Minibinder variants against a putative exonuclease V alpha subunit

A phenylalanine stood out at the binding site, sharing a target helix with two lysines and a methionine, next to a stretch rich in threonine and valine. The target was the putative exonuclease V alpha subunit from Lactobacillaceae, possibly a single domain of it. All structures and binding effects described here were predicted, and none was measured.

Target sequence: MSGTRRLEKQFIILGGYSMCVLVVRNVIGTASASTPDKAKPFLDKLCNAVDLKTPTSVDFSGLSVLTTVFLNNSIGKLGSLYSVSELNKFIKLDASSLTTFQKKKVQMVMENAKQKLSQEEIKGEID

Starting 64-residue binder: DQTLPKQIFEVLVDIIEAYKQAKKGDEETRKRNFKNLLFQIKDFSKSVKKILIIIYLFLMSLAN

Backbone model:
Amino acid sequence: MSGTRRLEKQFIILGGYSMCVLVVRNVIGTASASTPDKAKPFLDKLCNAVDLKTPTSVDFSGLSVLTTVFLNNSIGKLGSLYSVSELNKFIKLDASSLTTFQKKKVQMVMENAKQKLSQEEIKGEID
Amino acid sequence: DQTLPKQIFEVLVDIIEAYKQAKKGDEETRKRNFKNLLFQIKDFSKSVKKILIIIYLFLMSLAN
């Protein structure tokens, strides 16, 4: 029996860093961030990060496709679930992992989801 | 950093996903998807915008 591997697995689990950097490509298992079904596990991880008060950076690297449908069903739902204060504390979108075109898309999705929020607050979530 | 052909490809994928959602009949989602299309393409040339809007409207007509 490989008891050493069980201890290494337990240390990885006990390490508690699963929510410090959230790599979208890894969460959804594909480079195509395109459908609501793919958005669900990503949204679940985002909600967990906020619920567990774990500061988390979202990394969009490695995606060949990033659609507004996917975004509306993930980060676009956060404003309806949590306050701006909670989102500002725990969720940071890594702007360097997005192309210029993708950044505009993300900004628009966040603005539409938080219709009563100021543009400055939404832009602060993307840095 | 993204080339224009790559940007157009992402818009086309988004249009296809909007078509799939339209078949499910959520009118608020249909309106949001059209607004999102217009925003994504706002800086494209007039001819490219027109083509993409025609493709979108054609697919939405098929979703009915």
């Amino acid at each position: 029996m490989s008891g050493t591997r069980r201890l290494e697995k337990q240390f990885i689990i006990l390490g508690g860093y699963s929510m410090c950097v959230l790599v979208v490509r890894n969460v959804i298992g594909t480079a195509s961030a395109s459908t609501p079904d793919k958005a669900k596990p990503f949204l679940d991880k985002l909600c967990n990060a906020v619920d567990l008060k774990t500061p988390t950076s979202v990394d969009f690297s490695g995606l060949s496709v990033l659609t507004t449908v996917f975004l509306n069903n993930s980060i676009g739902k956060l404003g309806s679930l949590y306050s701006v204060s909670e989102l500002n504390k725990f969720i940071k979108l890594d702007a360097s992992s997005l192309t210029t075109f993708q950044k505009k898309k993300v900004q628009m999705v966040m603005e539409n989801a938080k219709q009563k929020l100021s543009q400055e607050e939404i832009k602060g979530e993307i840095d | 950093d993204q080339t224009l052909p790559k940007q157009i490809f992402e818009v086309l994928v988004d249009i296809i996903e909007a078509y799939k959602q339209a078949k499910k009949g959520d009118e608020e989602t249909r309106k949001r998807n059209f607004k999102n299309l217009l925003f994504q393409i706002k800086d494209f040339s007039k001819s490219v915008k027109k083509i993409l809007i025609i493709i979108y409207l054609f697919l939405m007509s098929l979703a009915n």

In the starting model, binder helix 1 ran along target residues V65 to V69, while helix 2 faced target K104, K105, M108 and N112. Binder Q7, V11 and F44 gathered around the phenylalanine, target F101. Each variant was made from, and compared with, the working design, meaning the best so far. Residues below belong to the binder unless marked as the target's.

1. E28K scored above the starting design and became the working design. Neither glutamate nor lysine at this helix 2 position kept a steady contact with the target. The charge reversal may have altered electrostatics within the binder, but the contacts did not explain the gain.

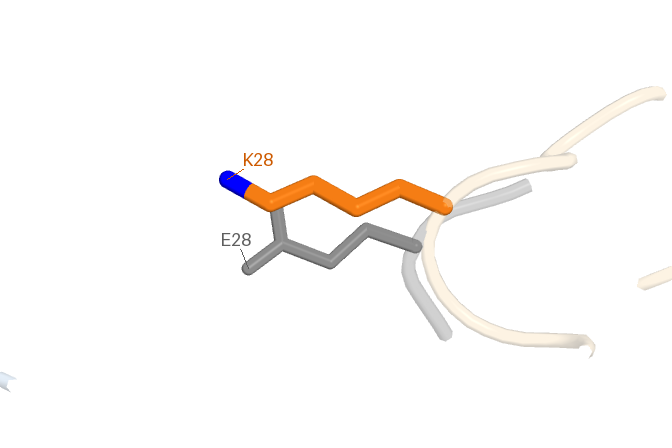
E28K, with the old side chain gray and the new one orange; target residues, blue in close-ups, are too distant to appear here. In every panel, a dashed line is a polar contact in that particular model; the text goes by what most predictions agree on, which may be fewer bonds.

2. D1E+F9K+A18S gave a large predicted loss. The binder could no longer be placed reliably on the target. N-terminal D1 had rested against target T99 and hydrogen-bonded to target T100. In helix 1, F9 had covered target V65, while A18 had no lasting contact. A charged lysine plausibly suited that valine less than an aromatic ring did, though no change was isolated.

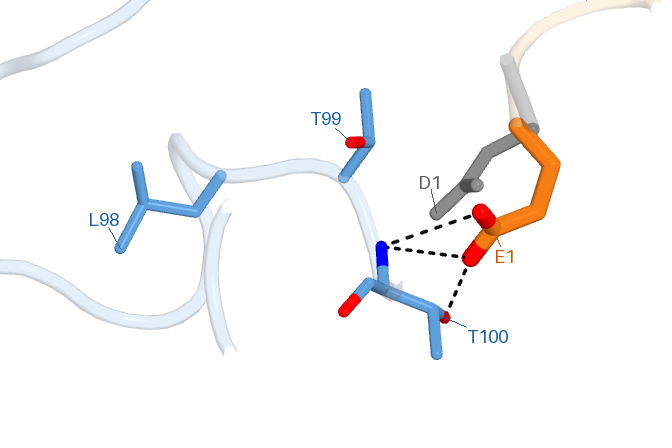
D1E beside target L98, T99 and T100.

3. With E17V, the design ranked far lower. This helix 1 position lay against target V69 as either glutamate or valine, so the contacts offered no explanation. Valine's low helix propensity and the removal of a negative charge were possible causes.

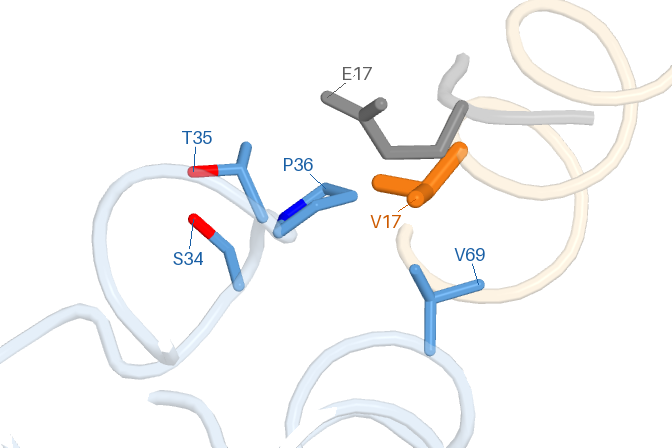
E17V with target S34, T35, P36 and V69.

4. V11T underperformed by a wide margin in silico. V11, in helix 1, had packed against target F101, which threonine only grazed. Nearby, F9 left target V65, V13 left target T67, and the salt bridge with target K105 passed from E10 to D14. Threonine is about valine's size but swaps a methyl for a hydroxyl, suggesting that the ring needed a nonpolar partner here.

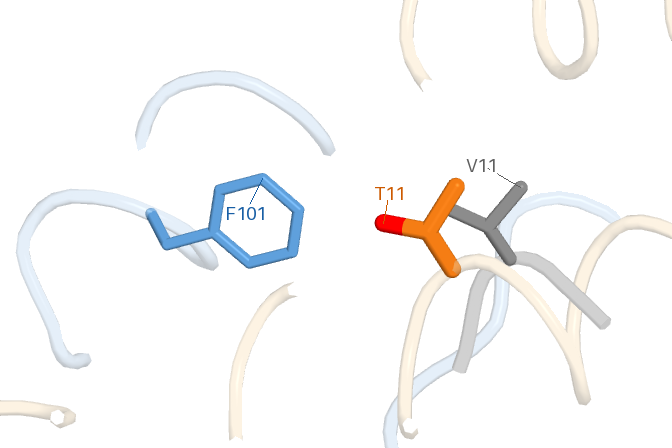
V11T next to target F101.

5. D43N+F44M made the modelled interaction much weaker. In the loop after helix 2, D43 had formed a salt bridge with target K104, and F44 had leaned on target F101. Neutral N43 merely brushed target M108, M44 found no steady partner, and the binder shifted. Losing the charge pair, the aromatic contact or both could have been responsible.

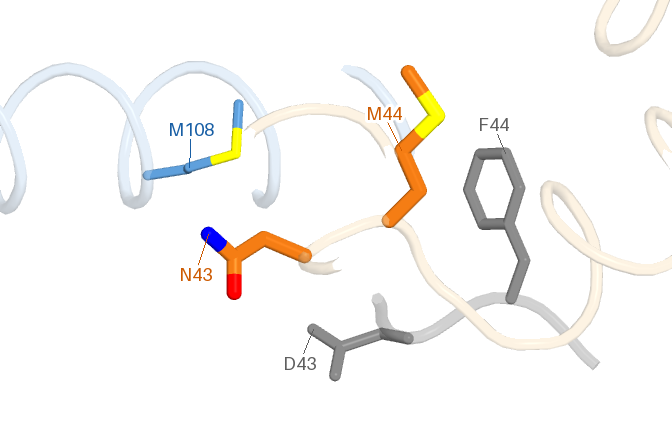
D43N+F44M near target M108, with the old binder laid onto the new pose.

6. D1E+A18I brought a predicted gain, and both changes were carried forward. E1 kept a hydrogen bond to target T100 but gave up D1's other contacts, while the larger I18 just reached target V69. Q2 gained packing against target Q102, and Q40 lost its packing against target K105. Extra nonpolar surface near the valine may have helped, but neither change could be credited separately. D1E was evidently tolerable in this combination, which cast more suspicion on its partners in variant 2.

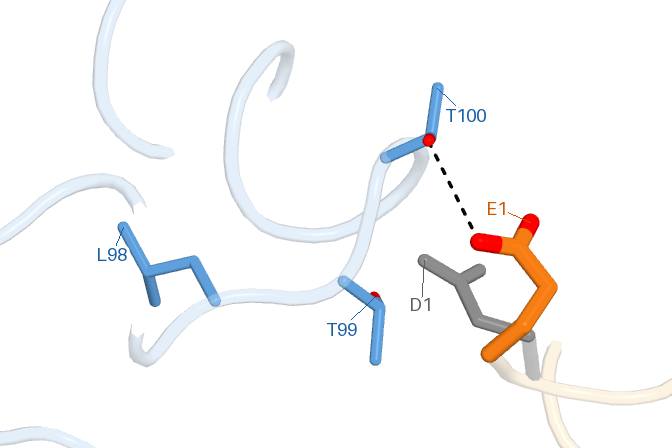
D1E alongside target L98, T99 and T100.

7. N36Q scored below the working design. In helix 2, N36 had touched target M108 and hydrogen-bonded to target N112. Glutamine kept only the methionine contact, and E1 also lost its bond to target T100. The extra methylene may have carried the amide out of position in this setting.

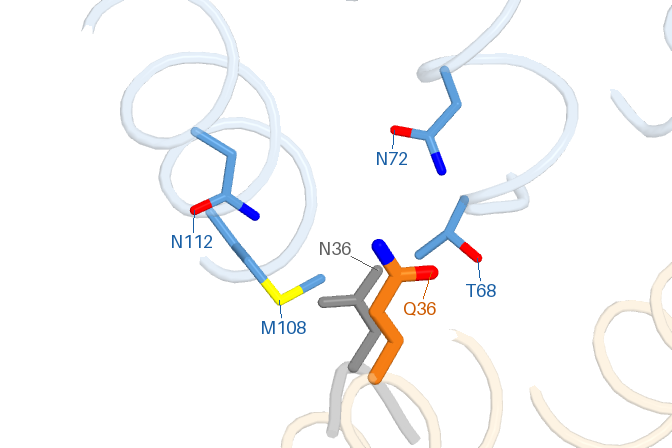
N36Q among target T68, N72, M108 and N112.

8. V11T+E17V+N36Q ranked far lower, and no dependable binding arrangement emerged. Beforehand, V11 had contacted target F101, E17 target T35 and V69, and N36 target M108 and N112. Each change had already given a predicted loss alone, and combining them brought no rescue.

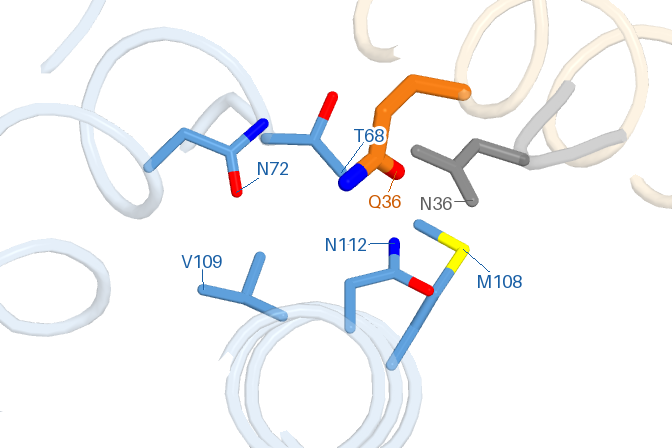
N36Q with target T68, N72, M108, V109 and N112.

9. A large predicted loss followed F34R. Neither side chain at this helix 2 position engaged the target steadily, yet D14 lost its hydrogen bond to the backbone of target V69, and E17 came away from target T35. A new salt bridge from D14 to target K105 did not compensate. F34 may have supported the binder's own fold, a role poorly suited to charged arginine.

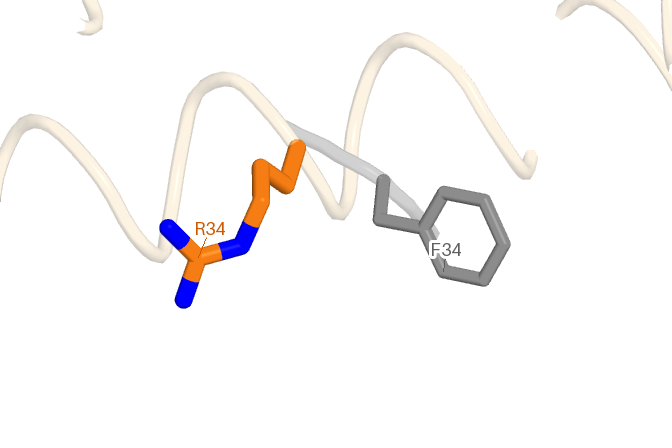
F34R, with no target residue near enough to draw.

10. I8V+N36Q+I54K outperformed the working design in silico and replaced it. Positions 8, in helix 1, and 54, in helix 3, had no steady target contact before or after. Q36 retained asparagine's contacts with target M108 and N112, and added packing against target T68 and a hydrogen bond to target N72. R32 also reached target N72, and Q21 met target P36. Since N36Q alone had ranked lower, the accompanying changes may have adjusted the helices so that the longer amide fitted, although their separate contributions remained unknown.

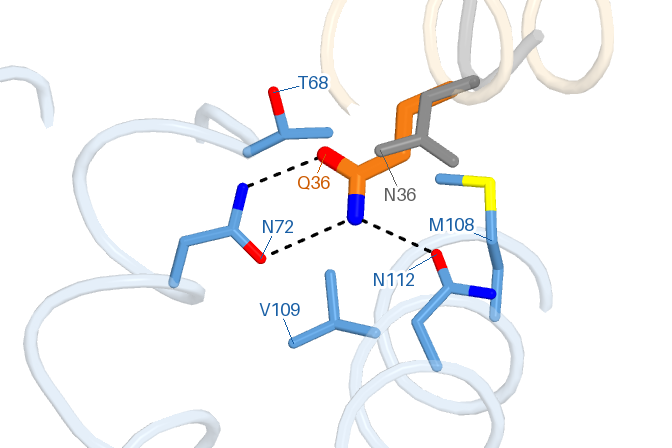
N36Q facing target T68, N72, M108, V109 and N112.

11. The modelled interaction got weaker with D14E+K28E+Q36D. In helix 1, E14 reproduced aspartate's contacts with target T67, T68 and V69, although neighbouring E10 and V13 lost some packing. K28E undid the earlier favorable change, still without touching the target. The shorter D36 kept the hydrogen bond to target N72 but lost the one to target N112. Any of the three could have contributed.

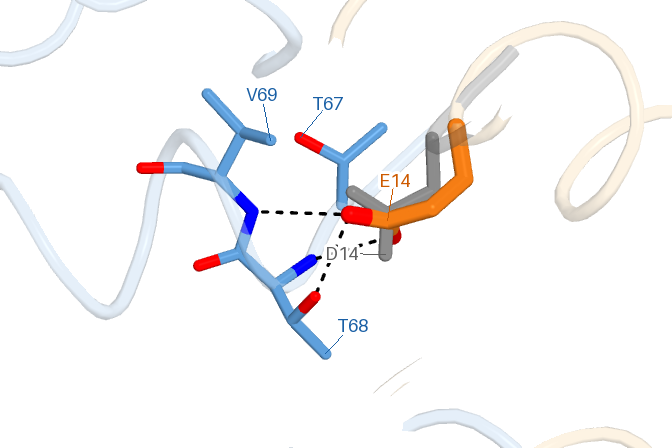
D14E beside target T67, T68 and V69.

12. E10K+Q36K+F44S scored far below the working design and yielded no trustworthy pose. E10, in helix 1, had hydrogen-bonded to target Q102 and the backbone of target L66, and had paired with target K105. The changes also removed the Q36 amide linking target N72 and N112, and the F44 ring beside target F101. New lysines near target K104 and K105 probably added repulsion, but the effects could not be separated.

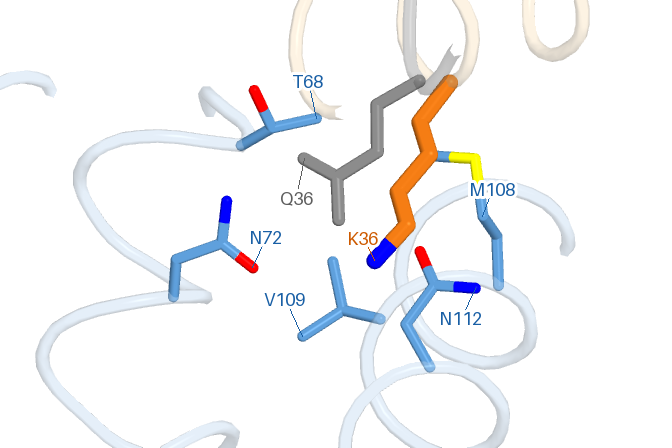
Q36K with target T68, N72, M108, V109 and N112, the variant laid onto the earlier design's pose.

13. Q36M produced a predicted loss. Methionine still lay against target M108, but the contact with target T68 and the hydrogen bonds to target N72 and N112 disappeared. R32 also left target N72. A nonpolar chain of similar length apparently could not replace the amide between the two asparagines.

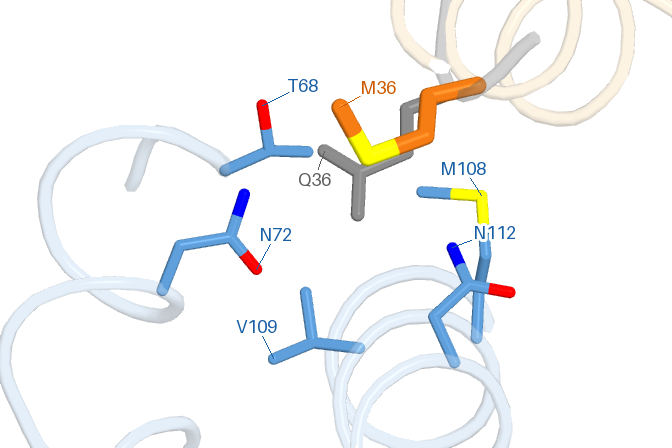
Q36M among target T68, N72, M108, V109 and N112.

14. Q2H+D14I underperformed heavily in silico, leaving the binder's placement uncertain. Q2, in the N-terminal loop, had hydrogen-bonded to target T99 and touched target Q102. D14 had bonded to the side chain of target T68 and the backbone of target T68 and V69. A carboxylate suits the exposed NH groups at such a helix start, whereas isoleucine's side chain cannot accept hydrogen bonds. That made D14I a likely cause, though it was not tested alone.

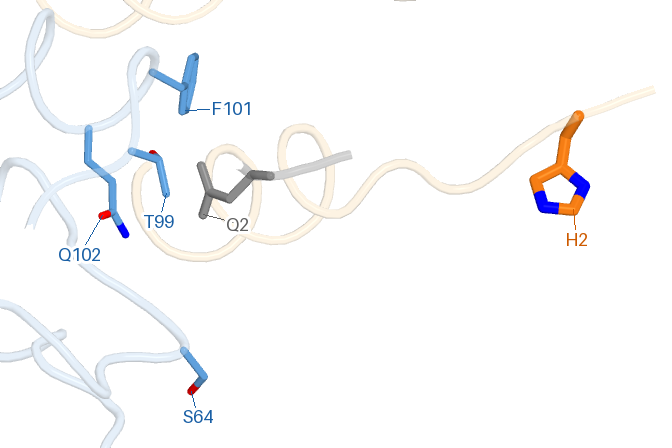
Q2H with target S64, T99, F101 and Q102, the variant laid onto the earlier design's pose.

15. Q36D on its own ranked far lower. Aspartate held on to target M108 and N112 but lost target T68 and N72. Contacts from Q21 to target P36 and R32 to target N72 also went, as did the Q40 hydrogen bond to target K105. As in variant 11, aspartate bonded to only one of the target asparagines, suggesting insufficient reach or an unsuitable charge. Why that earlier combination suffered less was unclear.

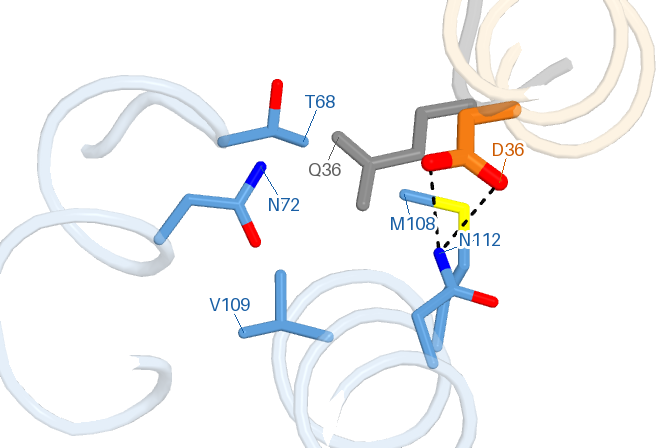
Q36D near target T68, N72, M108, V109 and N112.

16. R32H+Q40Y left the modelled interaction much weaker. Both changes lay in helix 2, where position 32 switched from target N72 to target N112. Y40 kept glutamine's packing against target T68 and K105 and spread onto target F101 and M108, but lost the hydrogen bond to the lysine. Q36 also parted from target T68. The bulky ring may have crowded the interface, though the loss of arginine could equally have mattered.

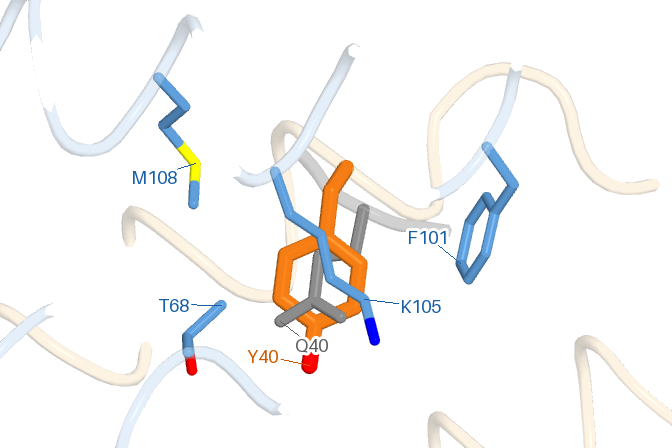
Q40Y with target T68, F101, K105 and M108.

The best design overall was variant 10, carrying D1E+I8V+A18I+E28K+N36Q+I54K. It ranked far higher than the start, and its interface was predicted with confidence.

Final sequence: EQTLPKQVFEVLVDIIEIYKQAKKGDEKTRKRNFKQLLFQIKDFSKSVKKILIKIYLFLMSLAN

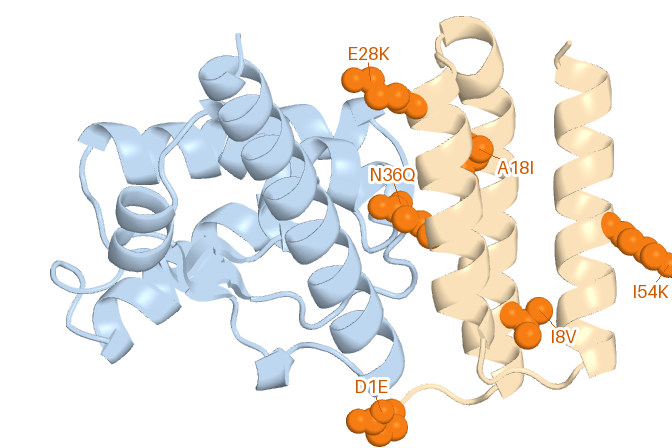
The whole final complex, with the target pale blue, the binder pale orange and side chains that differ from the start as orange spheres.

For this target, the predictions favored nonpolar cover around target F101, supplied by V11 and F44, with the clearest evidence for V11. Around that patch they favored keeping the acids: E10 for target L66, Q102 and K105, D14 for the helix start at target T68 and V69, and D43 for target K104. Those three were changed only in combinations, whereas E17 was directly preferred to valine. On helix 2, they favored a glutamine at position 36 linking target N72 and N112, a preference seen only alongside V8 and K54, with R32 and Q40 retained. Away from the interface, they preferred K28 and F34.

The predictions argued against a polar group at position 11, aspartate or methionine at 36, and combinations that removed the interface acids or brought positive charge near the target's lysines. Broader contact did not ensure a predicted gain, and changes with no target contact could still move the ranking sharply.